Designing a minibinder against a YqcC-like domain

This site mixes greasy side chains with charged ones and with stretches of loop backbone, so a binder has to cover nonpolar surface without stranding polar groups away from water. The target is a YqcC-like domain-containing protein from Gammaproteobacteria, and the binder is a helical minibinder of 87 residues.

Target sequence: MSTKHQQLPLLLNALTTALRASNLWQIEQPSTSALASRQPFCIDTLSFAQWLQFIFIEKMQEMLKKNLALPTQISLCPMAEEAFKEKGNTAAELINVIADIDELLSGKREQHLYVR

Starting binder: MEERVLRVIREFARENPELVEFARKYFRKYPDGERVLKSFLKLLIGGFEYGFPSREYYEKLKELFRRNGVEFDVELIVKAFKEVLEE

The predicted pose of the binder on its target:
Amino acid sequence: MSTKHQQLPLLLNALTTALRASNLWQIEQPSTSALASRQPFCIDTLSFAQWLQFIFIEKMQEMLKKNLALPTQISLCPMAEEAFKEKGNTAAELINVIADIDELLSGKREQHLYVR
Amino acid sequence: MEERVLRVIREFARENPELVEFARKYFRKYPDGERVLKSFLKLLIGGFEYGFPSREYYEKLKELFRRNGVEFDVELIVKAFKEVLEE
């Protein structure tokens, strides 16, 4: 089992925690049609936080369970920084966790805000 | 090789105008638009295989590259998409 497969579960747990701490975790699931959007990131039906919670985390966990190759062309942090800019420092840990995920999977960290 | 990639991306864009429209809105929406657009395109192209935005677009794009004998290179594709979106 690779370093990515060992570390990603920890980062997905941290992502869940950070989404909750930023008040971005929601109890109600979006509609089936919203989750089935054909647009990139369900950009027409979901917020970026909803996409992280209901699409990204779920898919990454599925790939881990099936021991599949993980994505290597990923850069979430720039979109997250823009999407969560109005949260200010409340989202600092969330941004850092997302940057950690980018770095783990792609080897690159494109982070401008709240750099540790 | 950059010219060949650009030609394939123009063909893809003509066949998927709704994707181009969303990408342009996404780019214009943000003050740091080029950085956000690059992030968006990397996920669009590099993440499609794993079912992130839409697998349909990834399969269309891969087939176009295969049929035209052009290597599937994510960084060049991102650069080509940026040029098409600015046209």

Every structure and outcome here reflects a prediction model's view of the interface, not a lab measurement. Each candidate is built on the running best and compared with it, beginning with the starting design, which the model cannot confidently place on the target.

1. With Ser39Arg, in helix 3, the binder is predicted to bind the target less readily. Neither version settles into a reliable pose, so there are no contacts to explain the drop. Ser39 stays.

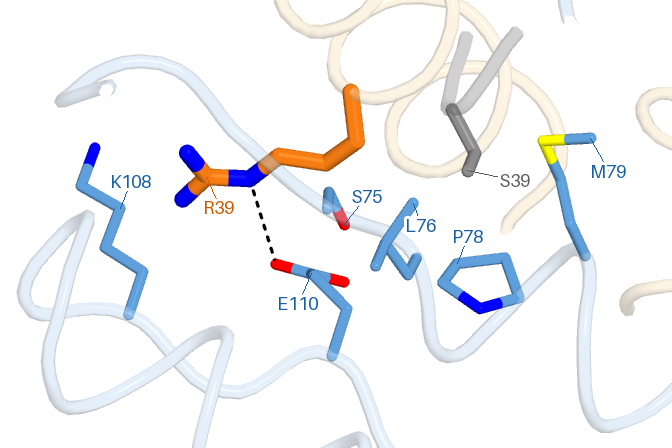
Ser39Arg, with the old side chain in gray, the new one in orange, and target residues including Ser75, Pro78 and Met79 in blue. Dashes in these pictures mark polar contacts in a single prediction; the text counts only contacts that most of the models share.

2. The model estimates that Lys42Tyr, also in helix 3, boosts binding. The binder now has a credible pose, with the tyrosine lying against target Gln73 and Ser75. An uncharged side chain may sit on this loop more comfortably than lysine does. This becomes the running best.

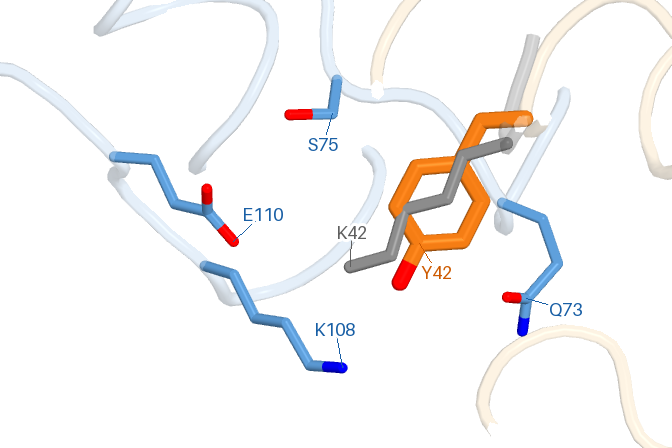
Lys42Tyr beside target Gln73, Ser75, Lys108 and Glu110.

3. Arg35Phe, in helix 3, is predicted to be unfavorable for binding. The arginine forms a salt bridge with target Glu81, hydrogen-bonds to the Glu110 backbone and rests on Pro78 and His112. Phenylalanine can supply neither polar interaction, which probably explains why the pose becomes uncertain. Arg35 is kept.

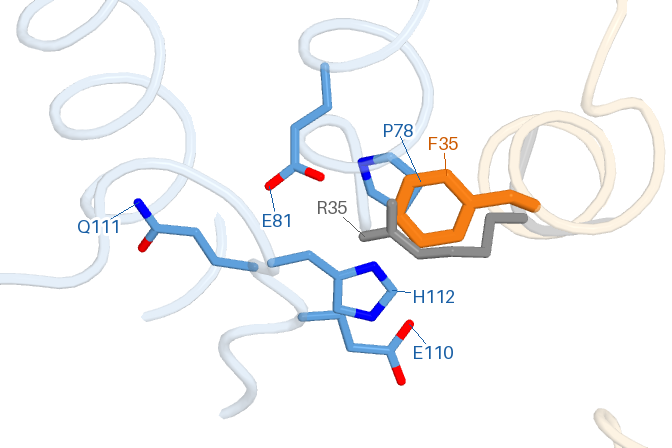
Arg35Phe with target Pro78, Glu81, Glu110 and His112.

4. With Phe52Asn, in the loop after helix 3, the binder is expected to bind about as before. The phenylalanine touches target Trp51, Ile55, Phe56, Lys59 and Met60, whereas asparagine finds no lasting partner. The contacts do not explain why losing this packing costs so little. The running best is unchanged.

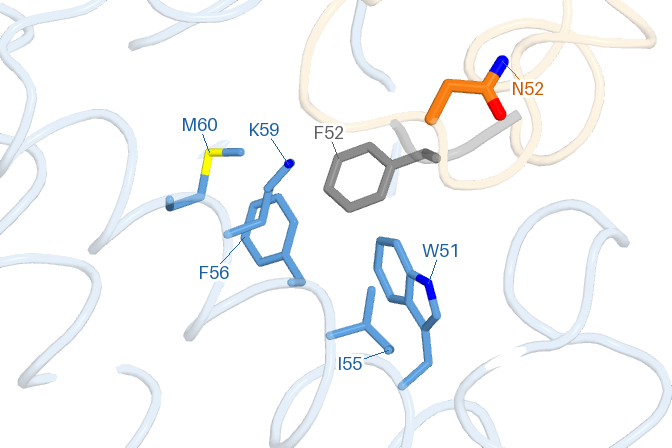
Phe52Asn near target Trp51, Ile55, Phe56, Lys59 and Met60.

5. The model estimates that Tyr42Leu leaves binding essentially unchanged. Leucine keeps the contact with target Ser75 and gives up Gln73. That suggests the gain in candidate 2 comes from removing lysine or adding nonpolar bulk, with no special need for a ring. Tyr42 stays.

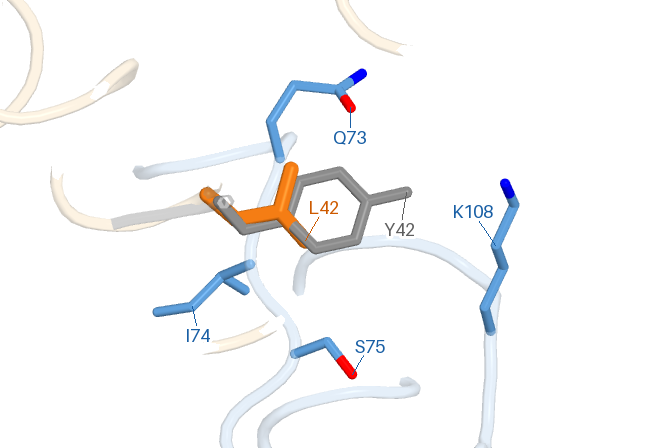
Tyr42Leu alongside target Gln73, Ile74 and Ser75.

6. Phe22Asn + Tyr50Met, in helices 2 and 3, is computed to be favorable for binding. Met50 keeps the tyrosine's backbone hydrogen bond to target Lys59 and its contacts with Met63 and Pro71, and adds packing against Lys59 and Met60. Asn22 only grazes target Gln39, Ile43 and Asp44, where phenylalanine leans on Ile43. Elsewhere, binder Leu19 and Tyr26 reach target Pro40 and Met79 respectively, while binder Phe52 leaves target Phe56 and Met60. Flexible methionine may fit better, but neither mutation can be credited alone. Both are carried forward.

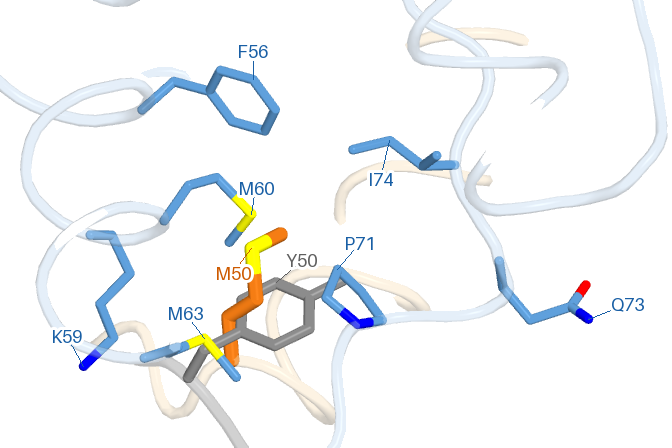
Tyr50Met among target Lys59, Met60, Met63 and Pro71.

7. With Leu19Phe, in helix 2, predicted binding is much as before. Either side chain covers target Pro40, so the ring finds no new partner, and some contacts elsewhere lapse, including binder Phe27 with target Met79. Leu19 is retained.

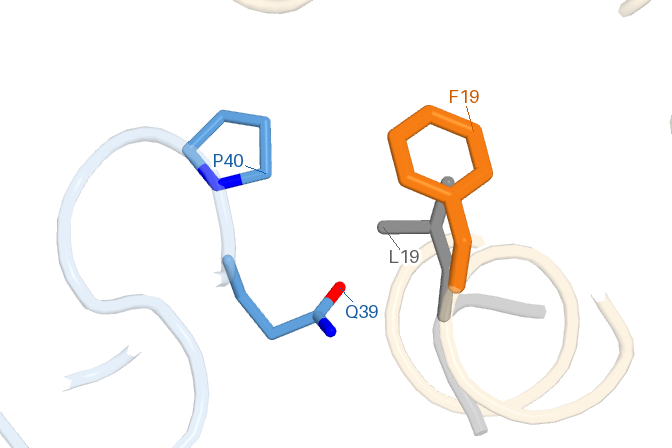
Leu19Phe next to target Gln39 and Pro40.

8. The model estimates that Glu56Asp, in helix 4, makes little difference to binding. Both acids form a salt bridge with target Arg38, whose long side chain can presumably accommodate the shorter partner. Glu56 stays.

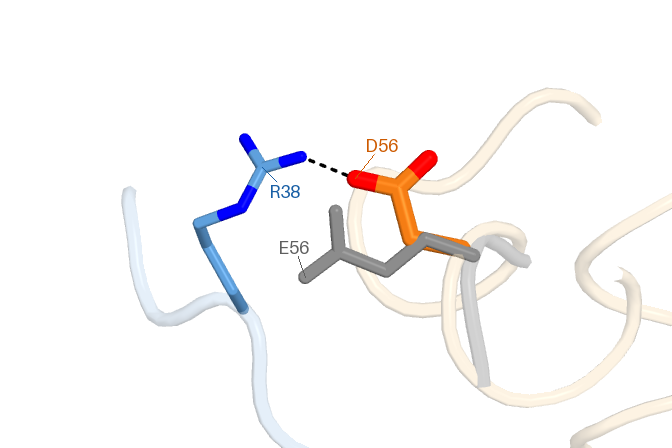
Glu56Asp with target Arg38.

9. Glu49Met, in helix 3, is predicted to be unfavorable for binding. The glutamate hydrogen-bonds to target Thr72 and to the backbone of Thr72 and Gln73. Methionine lies against target Ala69 and Pro71 but makes none of these bonds, and binder Ile45 also loses target Gln73. Nonpolar contact seems a poor substitute for satisfying this loop's polar groups, and the mutation is dropped.

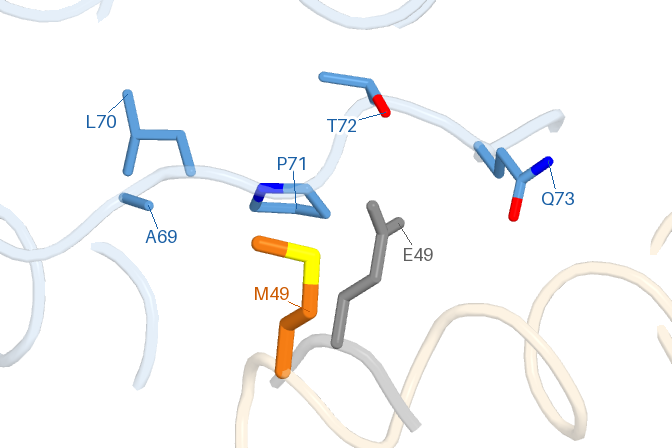
Glu49Met along the target stretch from Ala69 to Gln73.

10. With Asp32Tyr, in the loop before helix 3, the binder is predicted to bind more readily. The aspartate sits close to target Glu82, a like charge, while tyrosine makes no persistent contact. Relief of repulsion is therefore a plausible cause, although binder Ser39 also shifts from target Met79 to Pro78. This is the new running best.

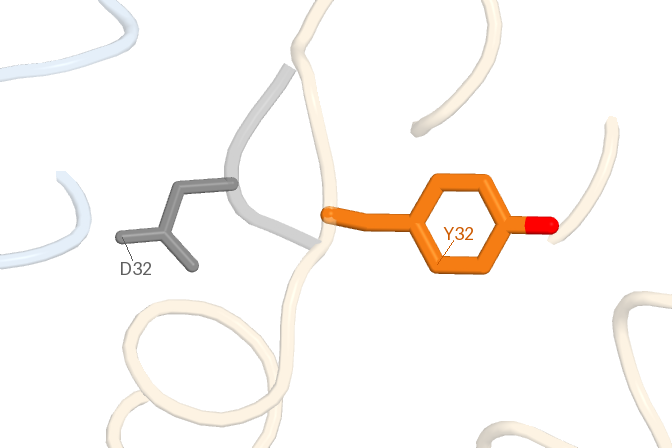
Asp32Tyr, with the old binder laid onto the new pose and no target residue close enough to draw.

11. The model estimates that Ile45Ala, in helix 3, sharply diminishes binding. Isoleucine presses against target Gln73, and alanine falls short of the target. The penalty is large for so modest a contact, so the branched side chain may also support the local structure. Ile45 is kept.

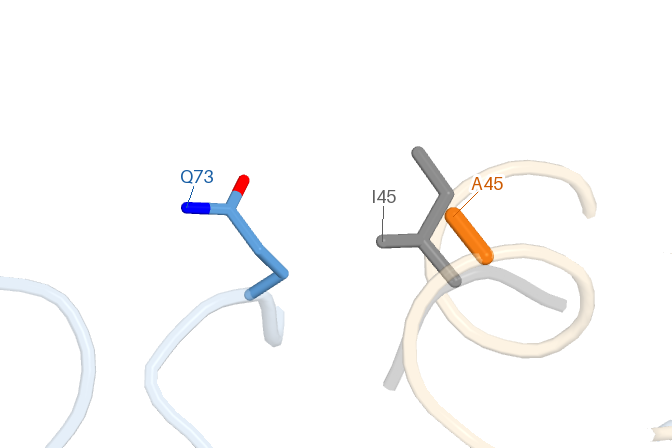
Ile45Ala opposite target Gln73.

12. Ser54Thr, in helix 4, is roughly neutral for predicted binding. Threonine keeps the contact with target Pro40 and adds Gln39, while binder Lys38 picks up a salt bridge to target Glu110. These additions bring no clear benefit, and Ser54 stays.

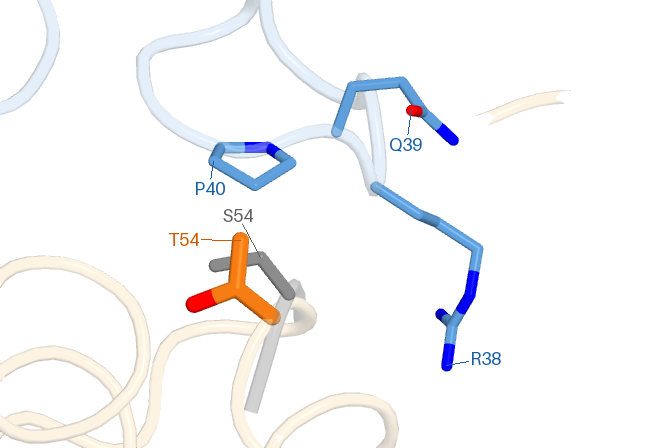
Ser54Thr beside target Arg38, Gln39 and Pro40.

13. With Val36Leu + Leu43Gly, both in helix 3, the binder is expected to bind more readily. Leu36 meets target Met79 and Glu82, just as valine does. At position 43, leucine contacts target Pro40, Phe41 and Trp51, whereas glycine only brushes Phe41. Removing bulk may let the helix seat differently, and binder Met50 does now reach target Phe56, but the two effects cannot be separated. Both mutations join the running best.

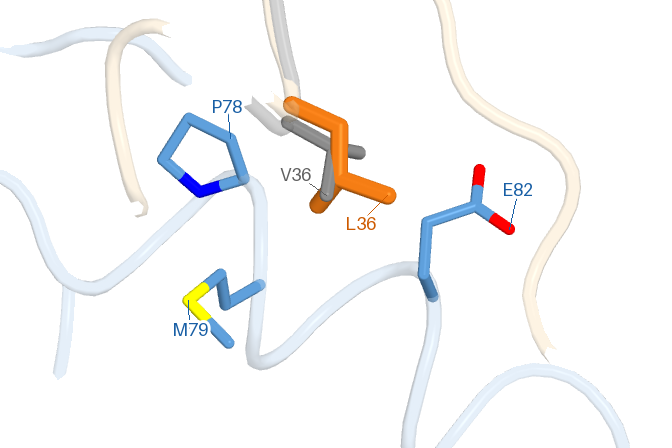
Val36Leu with target Pro78, Met79 and Glu82.

14. The model estimates that Gly46Met, in helix 3, boosts binding. Glycine offers only a backbone-to-backbone hydrogen bond with target Gln73. Methionine instead reaches target Phe41, Trp51, Ile74 and Leu76, probably filling a hydrophobic hollow that glycine leaves open. It is carried forward.

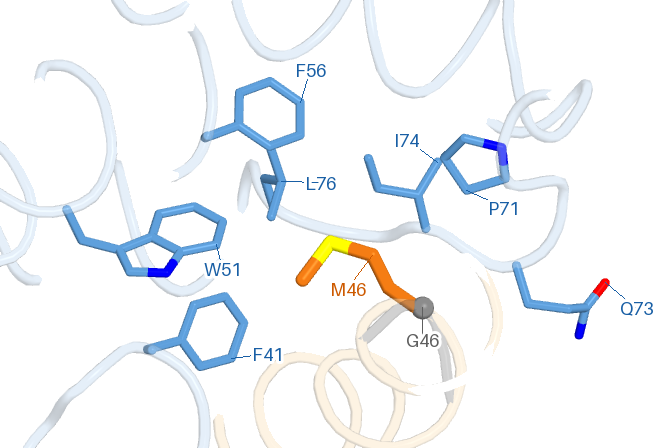
Gly46Met among target Phe41, Trp51, Ile74 and Leu76.

15. Phe40Trp, in helix 3, is computed to be about neutral for binding. Phenylalanine spans target Pro40, Phe41, Ile43 and Met79, while tryptophan retains only Pro40. Why the narrower footprint is tolerated is unclear from the contacts. Phe40 stays.

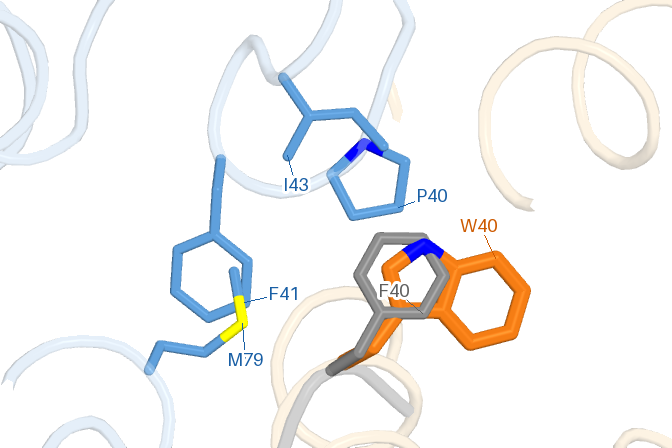
Phe40Trp near target Pro40, Phe41, Ile43 and Met79.

16. With Gly43Gln, the binder is predicted to bind less readily. Glutamine presses on target Pro40 and Phe41, where glycine makes hardly any contact, but binder Met46 loses target Phe41 and binder Phe40 loses target Met79. A long polar side chain here appears to disturb its neighbors' packing. Gly43 is retained.

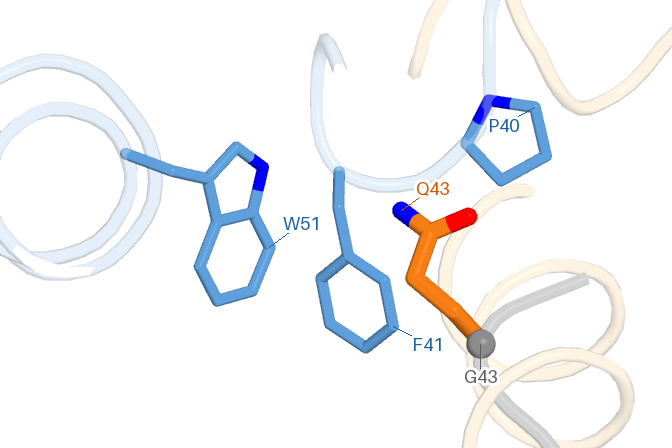
Gly43Gln facing target Pro40, Phe41 and Trp51.

17. The model estimates that Lys38Arg, in helix 3, leaves binding about the same. Lysine has no steady partner in the running best, and arginine only skims target Glu110, which suggests a peripheral position. Lys38 stays.

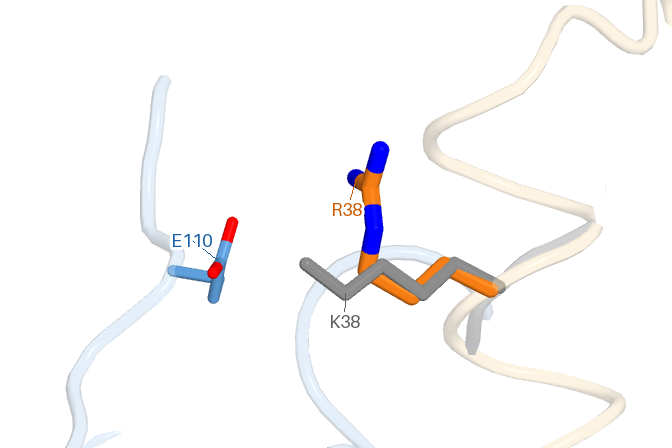
Lys38Arg with target Glu110.

The best design overall is candidate 14, which carries Phe22Asn + Asp32Tyr + Val36Leu + Lys42Tyr + Leu43Gly + Gly46Met + Tyr50Met. It is predicted to bind far better than the start, and its interface is modelled with confidence.

Final binder: MEERVLRVIREFARENPELVENARKYFRKYPYGERLLKSFLYGLIMGFEMGFPSREYYEKLKELFRRNGVEFDVELIVKAFKEVLEE

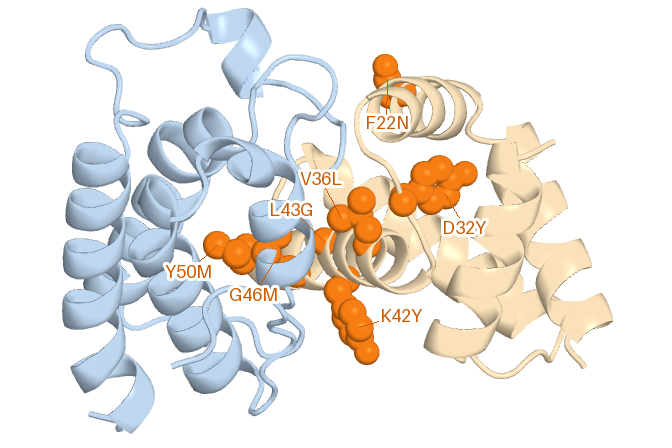
The final complex, with the target in pale blue, the binder in pale orange and side chains that differ from the start as orange spheres.

So what does this target want? The predictions favor an interface carried by binder helix 3, with flexible nonpolar side chains facing the hydrophobic patch. Binder Met46, against target Phe41, Trp51, Ile74 and Leu76, is the clearest case. Binder position 45 needs more bulk than alanine, and position 42 does well with tyrosine or leucine. Binder Met50 and Leu36 extend the packing, though each arrives with a second mutation.

The predictions also favor polar anchors on either side of that patch: binder Arg35 for target Glu81 and the Glu110 backbone, and binder Glu49 for the target loop at Thr72 and Gln73. Binder positions 19, 38, 40, 52, 54 and 56 tolerate the substitutions tried.

On the same computed evidence, avoid making those anchors hydrophobic, placing an acid at binder position 32 near target Glu82, or using lysine at binder position 42. Keep binder positions 39 and 43 small, since serine fares better than arginine at the first and glycine better than glutamine at the second.